# Antibody design against a Ferrimonas DUF3081 protein

The target is a DUF3081 domain-containing protein from Ferrimonas.

Target sequence: MSERIDVAPALHAVQLVIENGEVCPQGYKFEGFVADSDNDGYNVSLSHGAVELSIGFHNAYTLKSPNDAATERFLDCINQLLAGKKQGWVSH

Starting antibody Fv, numbered sequentially along each chain: VH: QVQLVQSGAEVKKPGSSVKVSCKASGGTFDAYAMSWVRQAPGQGLEWMGRIIPVFDFTNYAQKFQGRVTITADKSTSTAYMELSSLRSEDTAVYYCARNEKGKLVAGSSGLYWGQGTLVTVSS VL: DIQMTQSPSSVSASVGDRVTITCRASQGIRDYLAWYQQTPGKAPKLLIYAADNLQSGVPSRFSGSGSGTDFTLTISSLQPEDFATYYCQQNRYARWTFGPGTKVDIK

Here is the predicted structure of the unmutated complex.
Amino acid sequence: MSERIDVAPALHAVQLVIENGEVCPQGYKFEGFVADSDNDGYNVSLSHGAVELSIGFHNAYTLKSPNDAATERFLDCINQLLAGKKQGWVSH
Amino acid sequence: QVQLVQSGAEVKKPGSSVKVSCKASGGTFDAYAMSWVRQAPGQGLEWMGRIIPVFDFTNYAQKFQGRVTITADKSTSTAYMELSSLRSEDTAVYYCARNEKGKLVAGSSGLYWGQGTLVTVSS
Amino acid sequence: DIQMTQSPSSVSASVGDRVTITCRASQGIRDYLAWYQQTPGKAPKLLIYAADNLQSGVPSRFSGSGSGTDFTLTISSLQPEDFATYYCQQNRYARWTFGPGTKVDIK
């Protein structure tokens, strides 16, 4: 039942969280997300609630999630973040 | 061995833009991050931002957000930094820097540096 | 962004002196701290990575220590080529920050 995750939206969300977020012990926090990267920037993580997505080289990823419903909510939150940025920040 | 060669010195008027190039030879261009660091005369080092070419992934220092654009051209192994709305305070040497050491040499940054590009902003 | 401070801002020293430079981060950065040396007119040179690891080719008179927020660079016996400016830099967080530098001048 689990589908392969498209990491491109998540990478975009990591960039937004790092750009707009406040520093915290785990990285950067913004809009309920926490994002972090290693010192070379090639290994990144994004979490929201109980779900954590880690993305590495060549789009390899590891997902930590308690269940499929939590994963679906996580992906919806990513899409909402990206949609809100477009609507709220696309200047006129 | 990796070499970073930057474009030549430039003299600019206030309000204009400058675009500095950094060509990498040797090693793998798109696998590693390229950072830009500047230094005004008599001042310290100031990180401006970076690009990770394989992801086209950029991060900028808050001070330069809105004025700096960092890009890369993988086909020519060249990174670019463009700074707009130039002021006299932007007079500095601009360096590109690249870290080839990943997981084995954690914490390392800017292992290879370009020769620097002097940008002078004067009226 | 993480604020990095250095102390002292400058020091006058003689060849053979022991020089100690400190660096402080505004938040914990574990051991993700680098030290750079810069002589006038040249690009910075990496000395120490991950707080206490000597970069290849750097003389053993240089050493680093610390973790968390407080870090130290030590030059055990200053040599003529060590008169330069020294910067700390954190890379725990994606937006790197440098310390303001410590200038080591000949007395």

All structures and binding changes here are computed predictions, not experimental observations.

## CDR-L3 and the adjoining heavy-chain loops

The first candidate, heavy-chain Ala31→Tyr/Ala33→Tyr with light-chain Tyr93→Asn, is a far poorer predicted binder than the starting design. It cannot be placed reliably on the target. Tyr93 originally rests against target Val23, Gly27 and Tyr28 and hydrogen-bonds to the Cys24 backbone. Losing that ring may hurt, as may crowding two tyrosines in near target Tyr42, but the effects cannot be separated.

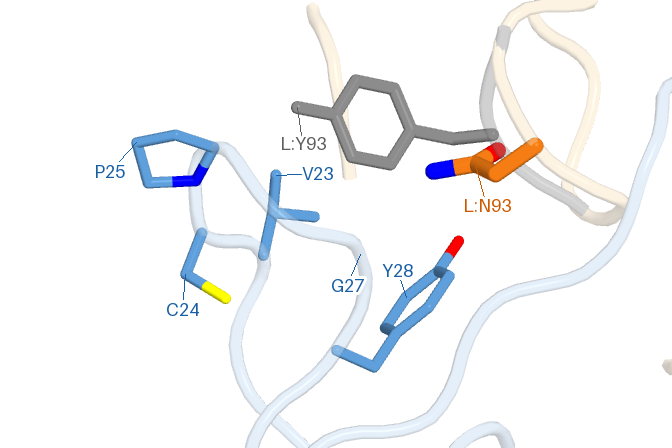
Light-chain Tyr93→Asn, overlaid on the earlier pose near target Val23, Cys24 and Tyr28, with the old side chain gray, the new one orange and target residues blue. The close-ups each come from a single predicted structure, whose polar contacts are dashed; the text goes by what most predictions agree on, which may be fewer bonds.

Heavy-chain Asn59→Leu with light-chain Arg92→Asp/Ala94→Asn gives much lower predicted affinity, again without a dependable pose. Arg92 normally forms a salt bridge with target Asp36 and a hydrogen bond to the Pro25 backbone, so aspartate could turn attraction into repulsion. The other swaps, both beside target Ile18, may also contribute.

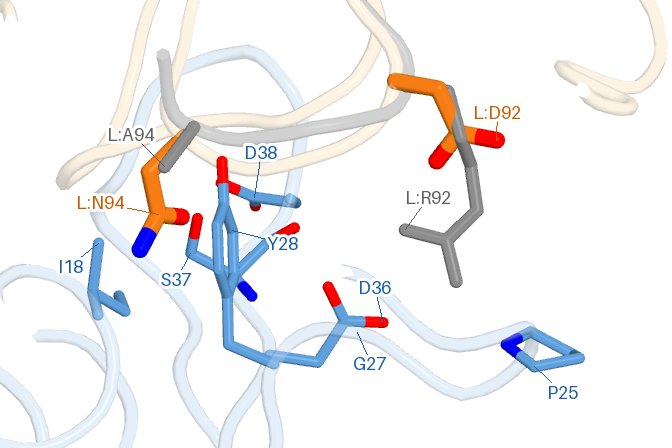
Light-chain Arg92→Asp/Ala94→Asn, overlaid on the earlier pose near target Ile18, Pro25 and Asp36.

## The loops around target Ser37 to Tyr42

With heavy-chain Leu104→Gly, predicted affinity is higher, and this candidate becomes the running best. Neither residue at this CDR-H3 position holds a lasting contact with the target, but heavy-chain Arg50 gains a hydrogen bond to target Ser37. The benefit is probably indirect, with glycine perhaps letting the loop settle differently.

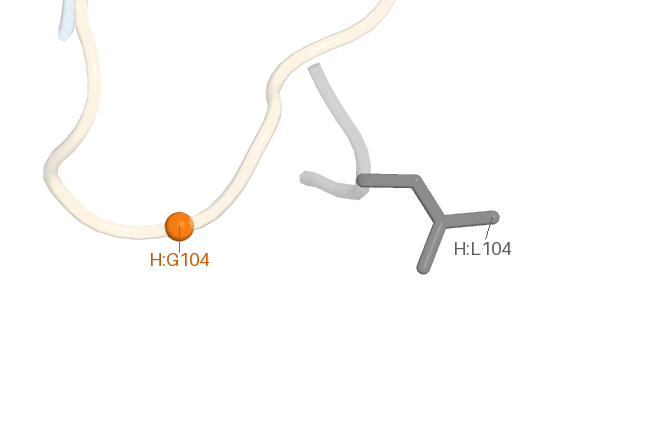
Heavy-chain Leu104→Gly, with the old binder overlaid on the new pose and no target residue close enough to draw.

Heavy-chain Phe55→Leu leaves predicted affinity about the same and is not kept. The CDR-H2 phenylalanine lies against target Leu11, Tyr42 and Gly56, which the smaller leucine only grazes. Heavy-chain Tyr32 also loses its packing with Tyr42. These contacts apparently contribute little in this setting.

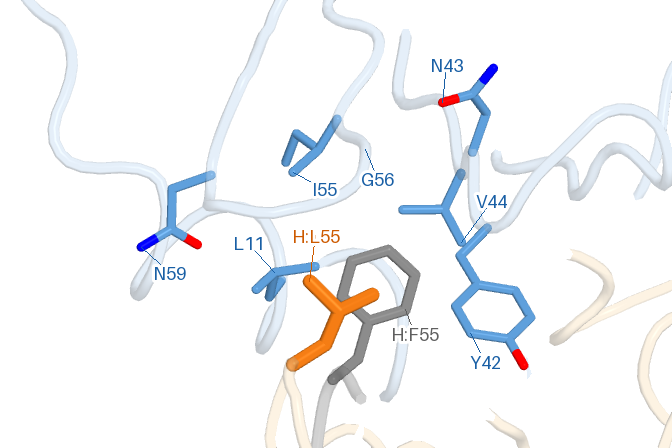
Heavy-chain Phe55→Leu near target Leu11, Tyr42 and Gly56.

Combining heavy-chain Ser108→Tyr with light-chain Arg92→Lys/Tyr93→Gln makes a much poorer predicted binder, with no trustworthy pose. Lysine preserves the charge that faces target Asp36, but lacks arginine's broad hydrogen-bonding group. Glutamine removes the ring beside target Val23 and Tyr28, while tyrosine adds bulk where Ser108 meets target Asn39. Any of these could be responsible.

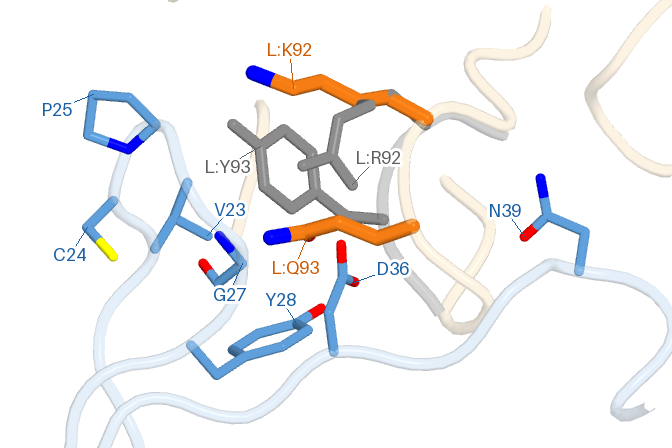
Light-chain Arg92→Lys/Tyr93→Gln, overlaid on the earlier pose near target Val23, Tyr28 and Asp36.

Predicted affinity is essentially unchanged by light-chain Tyr32→Asn, so the running best stands. Both side chains merely brush target Asn39 from CDR-L1, suggesting that the ring does little here. Elsewhere, heavy-chain Gln65 gains contact with target Glu19, and heavy-chain Val54 loses target Phe57.

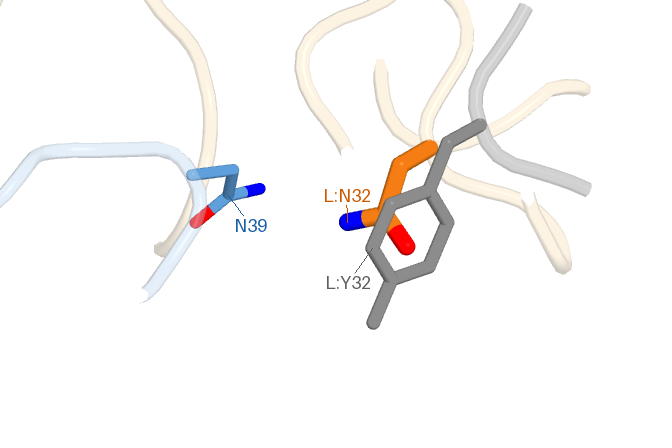
Light-chain Tyr32→Asn beside target Asn39.

Heavy-chain Arg50→Leu is a poorer predicted binder and is set aside. The CDR-H2 arginine hydrogen-bonds to target Ser37, whereas leucine makes no persistent contact. This polar stretch of the target seems to call for a long hydrogen-bond donor, a role leucine cannot fill.

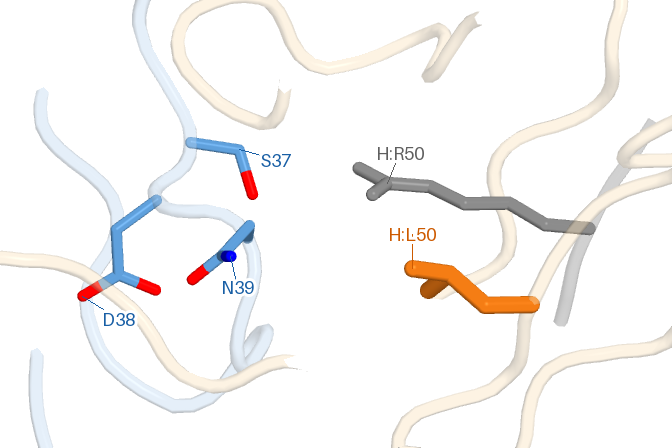
Heavy-chain Arg50→Leu near target Ser37, Asp38 and Asn39.

## CDR-H3 and CDR-H1

Heavy-chain Ser108→Lys yields much higher predicted affinity and becomes the running best, alongside Gly104. Serine sits against target Asn39, yet lysine only skims it. Elsewhere in the heavy chain, Asp30 and Val54 engage target Tyr42 and Phe57 reaches target Leu11, while Tyr32 and Val54 each give up a packing contact. A positive charge may suit the acidic loop bearing target Asp38 and Asp40, although no salt bridge from the lysine appears.

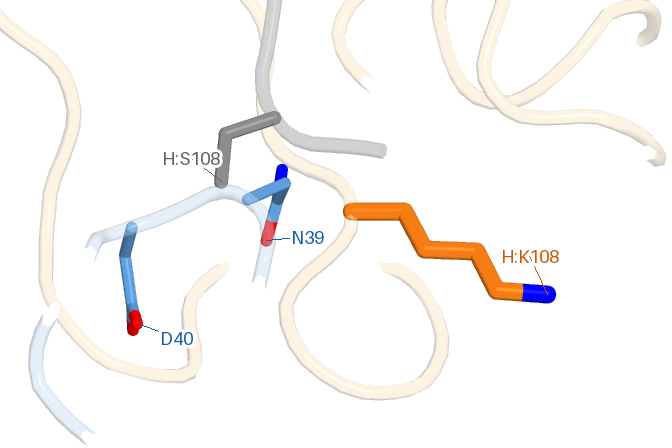
Heavy-chain Ser108→Lys near target Asn39 and Asp40.

Predicted affinity is lower for heavy-chain Tyr32→His/Val105→Pro with light-chain Asp52→Ser, and the swaps are dropped. The backbone hydrogen bond between heavy-chain position 32 and target Tyr42 disappears, as does that of heavy-chain Asp30. Pro105 comes only lightly against target Asn39, and light-chain position 52 stays out of contact. A disturbed CDR-H1 is plausible, but no single swap can be blamed.

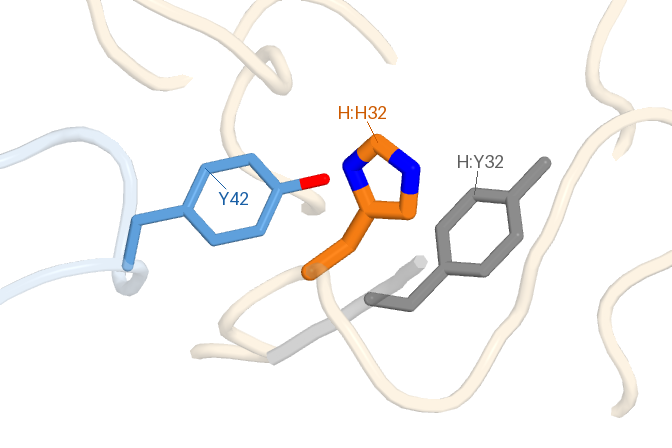
Heavy-chain Tyr32→His beside target Tyr42.

Heavy-chain Lys108→Gly produces a far poorer predicted binder, so lysine stays. The faint contact with target Asn39 vanishes, heavy-chain Lys101 leaves target Tyr42 and Phe57, and heavy-chain Asp30 loses its bond to Tyr42. Lysine thus outperforms both serine and glycine, perhaps through its charge or by shaping CDR-H3. Its own slight contact does not explain so large an effect.

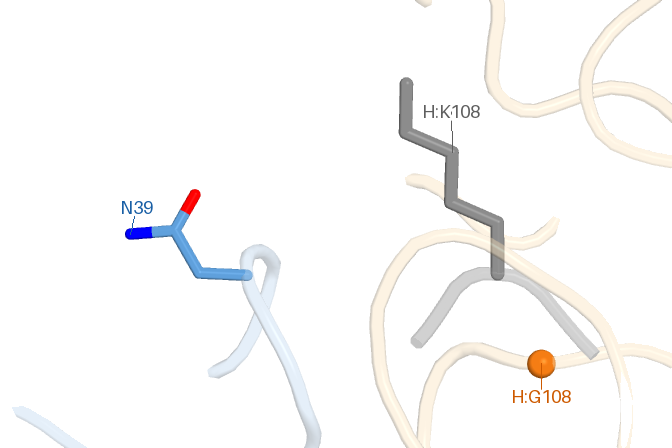
Heavy-chain Lys108→Gly beside target Asn39.

The candidate with heavy-chain Ala33→Pro has lower predicted affinity and is not carried forward. Proline presses on target Asp40 more firmly than alanine does, but heavy-chain Asp30, Tyr32 and Ile52 all lose contacts with target Tyr42. Its rigid ring may reshape CDR-H1, so that a local gain costs more next door.

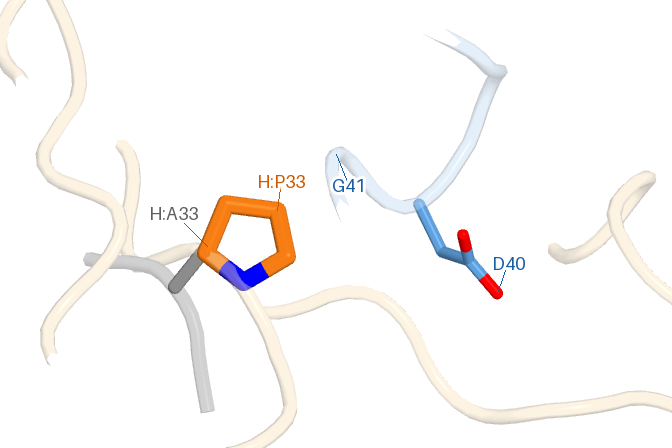
Heavy-chain Ala33→Pro near target Asp40 and Gly41.

## CDR-H2 and CDR-L3

Heavy-chain Thr58→Ser also makes a poorer predicted binder than the running best. Its backbone hydrogen bond to target Gln15 survives, yet heavy-chain Tyr32, Ile52 and Lys101 lose contacts with target Tyr42. Threonine's branched side chain may brace CDR-H2, though the local contacts do not show why serine fares worse.

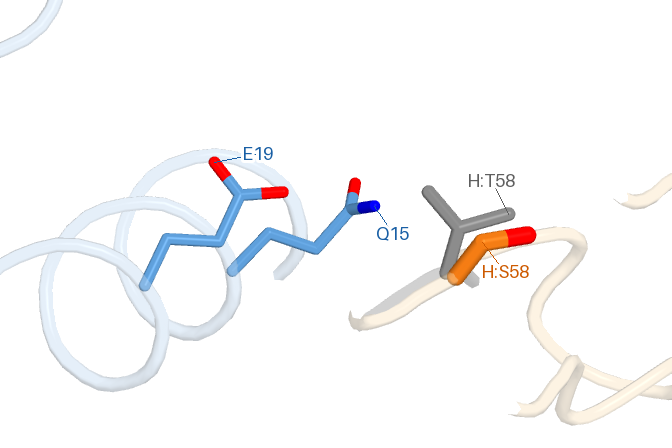
Heavy-chain Thr58→Ser near target Gln15 and Glu19.

For heavy-chain Thr58→Ser/Ser109→Tyr with light-chain Arg95→Ile, predicted affinity is far lower. Arg95 hydrogen-bonds to the backbone of target Ile18, Glu19 and Gly21, at the end of a helix where a positive donor is chemically well suited. Isoleucine leans on Ile18 and keeps the backbone bond to target Tyr28, but cannot make arginine's side-chain bonds. Tyr109 also loses the serine's backbone bond to target Asn39. Ser58 is already unfavorable alone, and the other two swaps may share the further loss. None is kept.

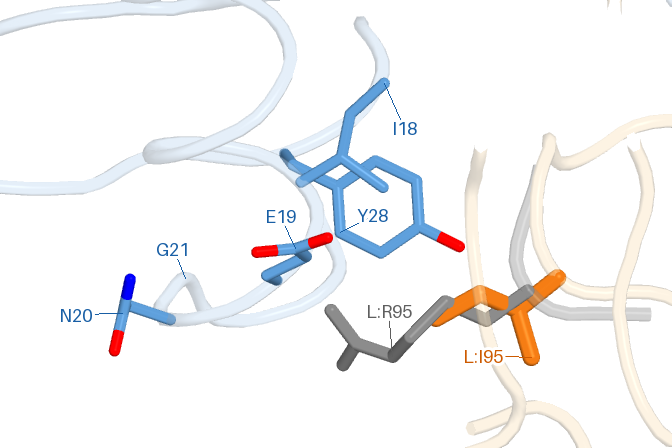
Light-chain Arg95→Ile near target Ile18, Glu19, Gly21 and Tyr28.

Heavy-chain Phe55→Leu/Val105→Pro with light-chain Trp96→Ala is a better predicted binder and becomes the running best. The pose shifts. Leu55 keeps target Leu11 and trades Tyr42 for target Phe57, Pro105 grazes target Asp38 and Asn43, and Ala96 nestles against target Asn39, which tryptophan only brushed. Heavy-chain Arg50 gains hydrogen bonds to the Asp38 and Asn39 backbone, while heavy-chain Asp30, Tyr32 and Ile52 release Tyr42.

Removing the bulky tryptophan may let the target loop sit deeper, but no candidate tests that swap alone. Leu55 was neutral earlier and Pro105 belonged to a losing combination, so the credit goes to the set.

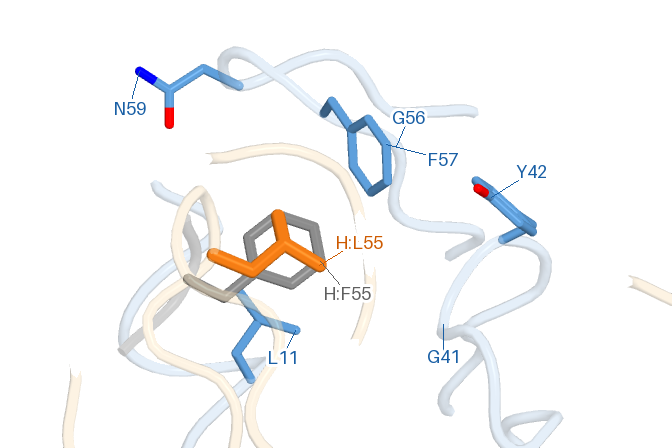
Heavy-chain Phe55→Leu near target Leu11, Tyr42 and Phe57.

Heavy-chain Ile52→Val/Asn99→Arg with light-chain Ala96→Trp gives much lower predicted affinity and is discarded. Valine retains target Gly41 but no longer reaches Asp40 or target Phe57. Arg99 replaces a hydrogen bond to Asp40 with a salt bridge, and Trp96 hydrogen-bonds to target Asn39. Meanwhile, heavy-chain Leu55 loses target Phe57 and heavy-chain Phe57 loses target Leu11. The attractive new polar contacts apparently fail to make up for looser packing.

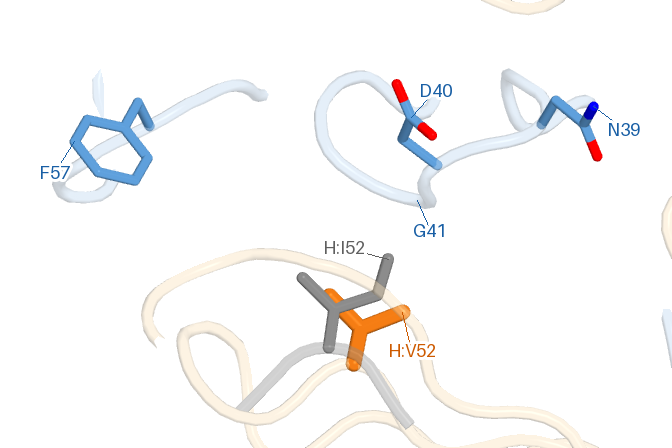
Heavy-chain Ile52→Val near target Asp40, Gly41 and Phe57.

The candidate carrying heavy-chain Asn59→His/Glu100→Phe and light-chain Ala96→Ser is a far poorer predicted binder, leaving the running best in place. His59 makes fuller contact with target Ile18, but Phe100 loses the glutamate's light touch on target Tyr42, and Ser96 lets go of target Asn39. Heavy-chain Ile52, Val54 and Leu55 all part from target Phe57. Loss of that hydrophobic cluster may explain the drop, though the swap responsible is unknown.

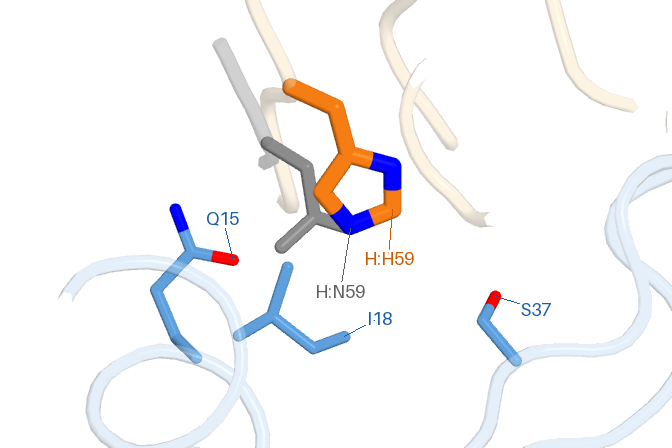
Heavy-chain Asn59→His near target Gln15, Ile18 and Ser37.

## The whole interface

The best design overall carries heavy-chain Phe55→Leu/Leu104→Gly/Val105→Pro/Ser108→Lys and light-chain Trp96→Ala. Its predicted affinity is far higher than that of the starting design, and its interface is modelled with confidence.

Final sequence: VH: QVQLVQSGAEVKKPGSSVKVSCKASGGTFDAYAMSWVRQAPGQGLEWMGRIIPVLDFTNYAQKFQGRVTITADKSTSTAYMELSSLRSEDTAVYYCARNEKGKGPAGKSGLYWGQGTLVTVSS VL: DIQMTQSPSSVSASVGDRVTITCRASQGIRDYLAWYQQTPGKAPKLLIYAADNLQSGVPSRFSGSGSGTDFTLTISSLQPEDFATYYCQQNRYARATFGPGTKVDIK

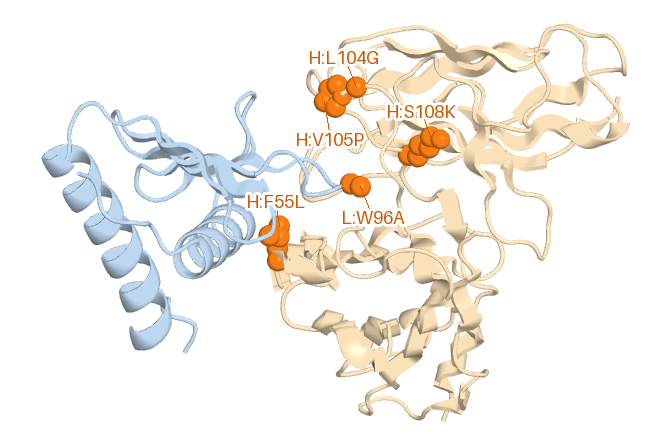
The final complex, with the target pale blue, the binder pale orange and side chains that differ from the start shown as orange spheres.

The predictions favor hydrogen-bond donors and positive charge around the target's Asp36–Asp40 stretch. Heavy-chain Arg50 bonds to Ser37 and the backbone beyond it, heavy-chain Asn99 to Asp40, and light-chain Arg92 pairs with Asp36. In CDR-H3, lysine at 108 and glycine at 104 each help as single swaps, despite little or no direct contact.

They also favor hydrophobic CDR-H2 side chains. Heavy-chain Ile52, Val54 and Leu55 gather around target Phe57, while heavy-chain Phe57 covers target Leu11, Val14 and Val44. In CDR-L3, the best design keeps an aromatic Tyr93 against target Val23 and Tyr28, Arg95 beside Ile18 and a small Ala96 against Asn39, though these preferences rest on combined swaps.

Swaps to avoid, on these predictions, are leucine at heavy-chain 50, proline at 33, serine at 58 and glycine at 108. Every combination that replaces light-chain Arg92, Tyr93 or Arg95 also fares much worse. Contacts with target Tyr42 often vanish in poorer candidates, but the best design gives up several too, so they appear replaceable when the Ser37–Asp40 stretch is held more closely.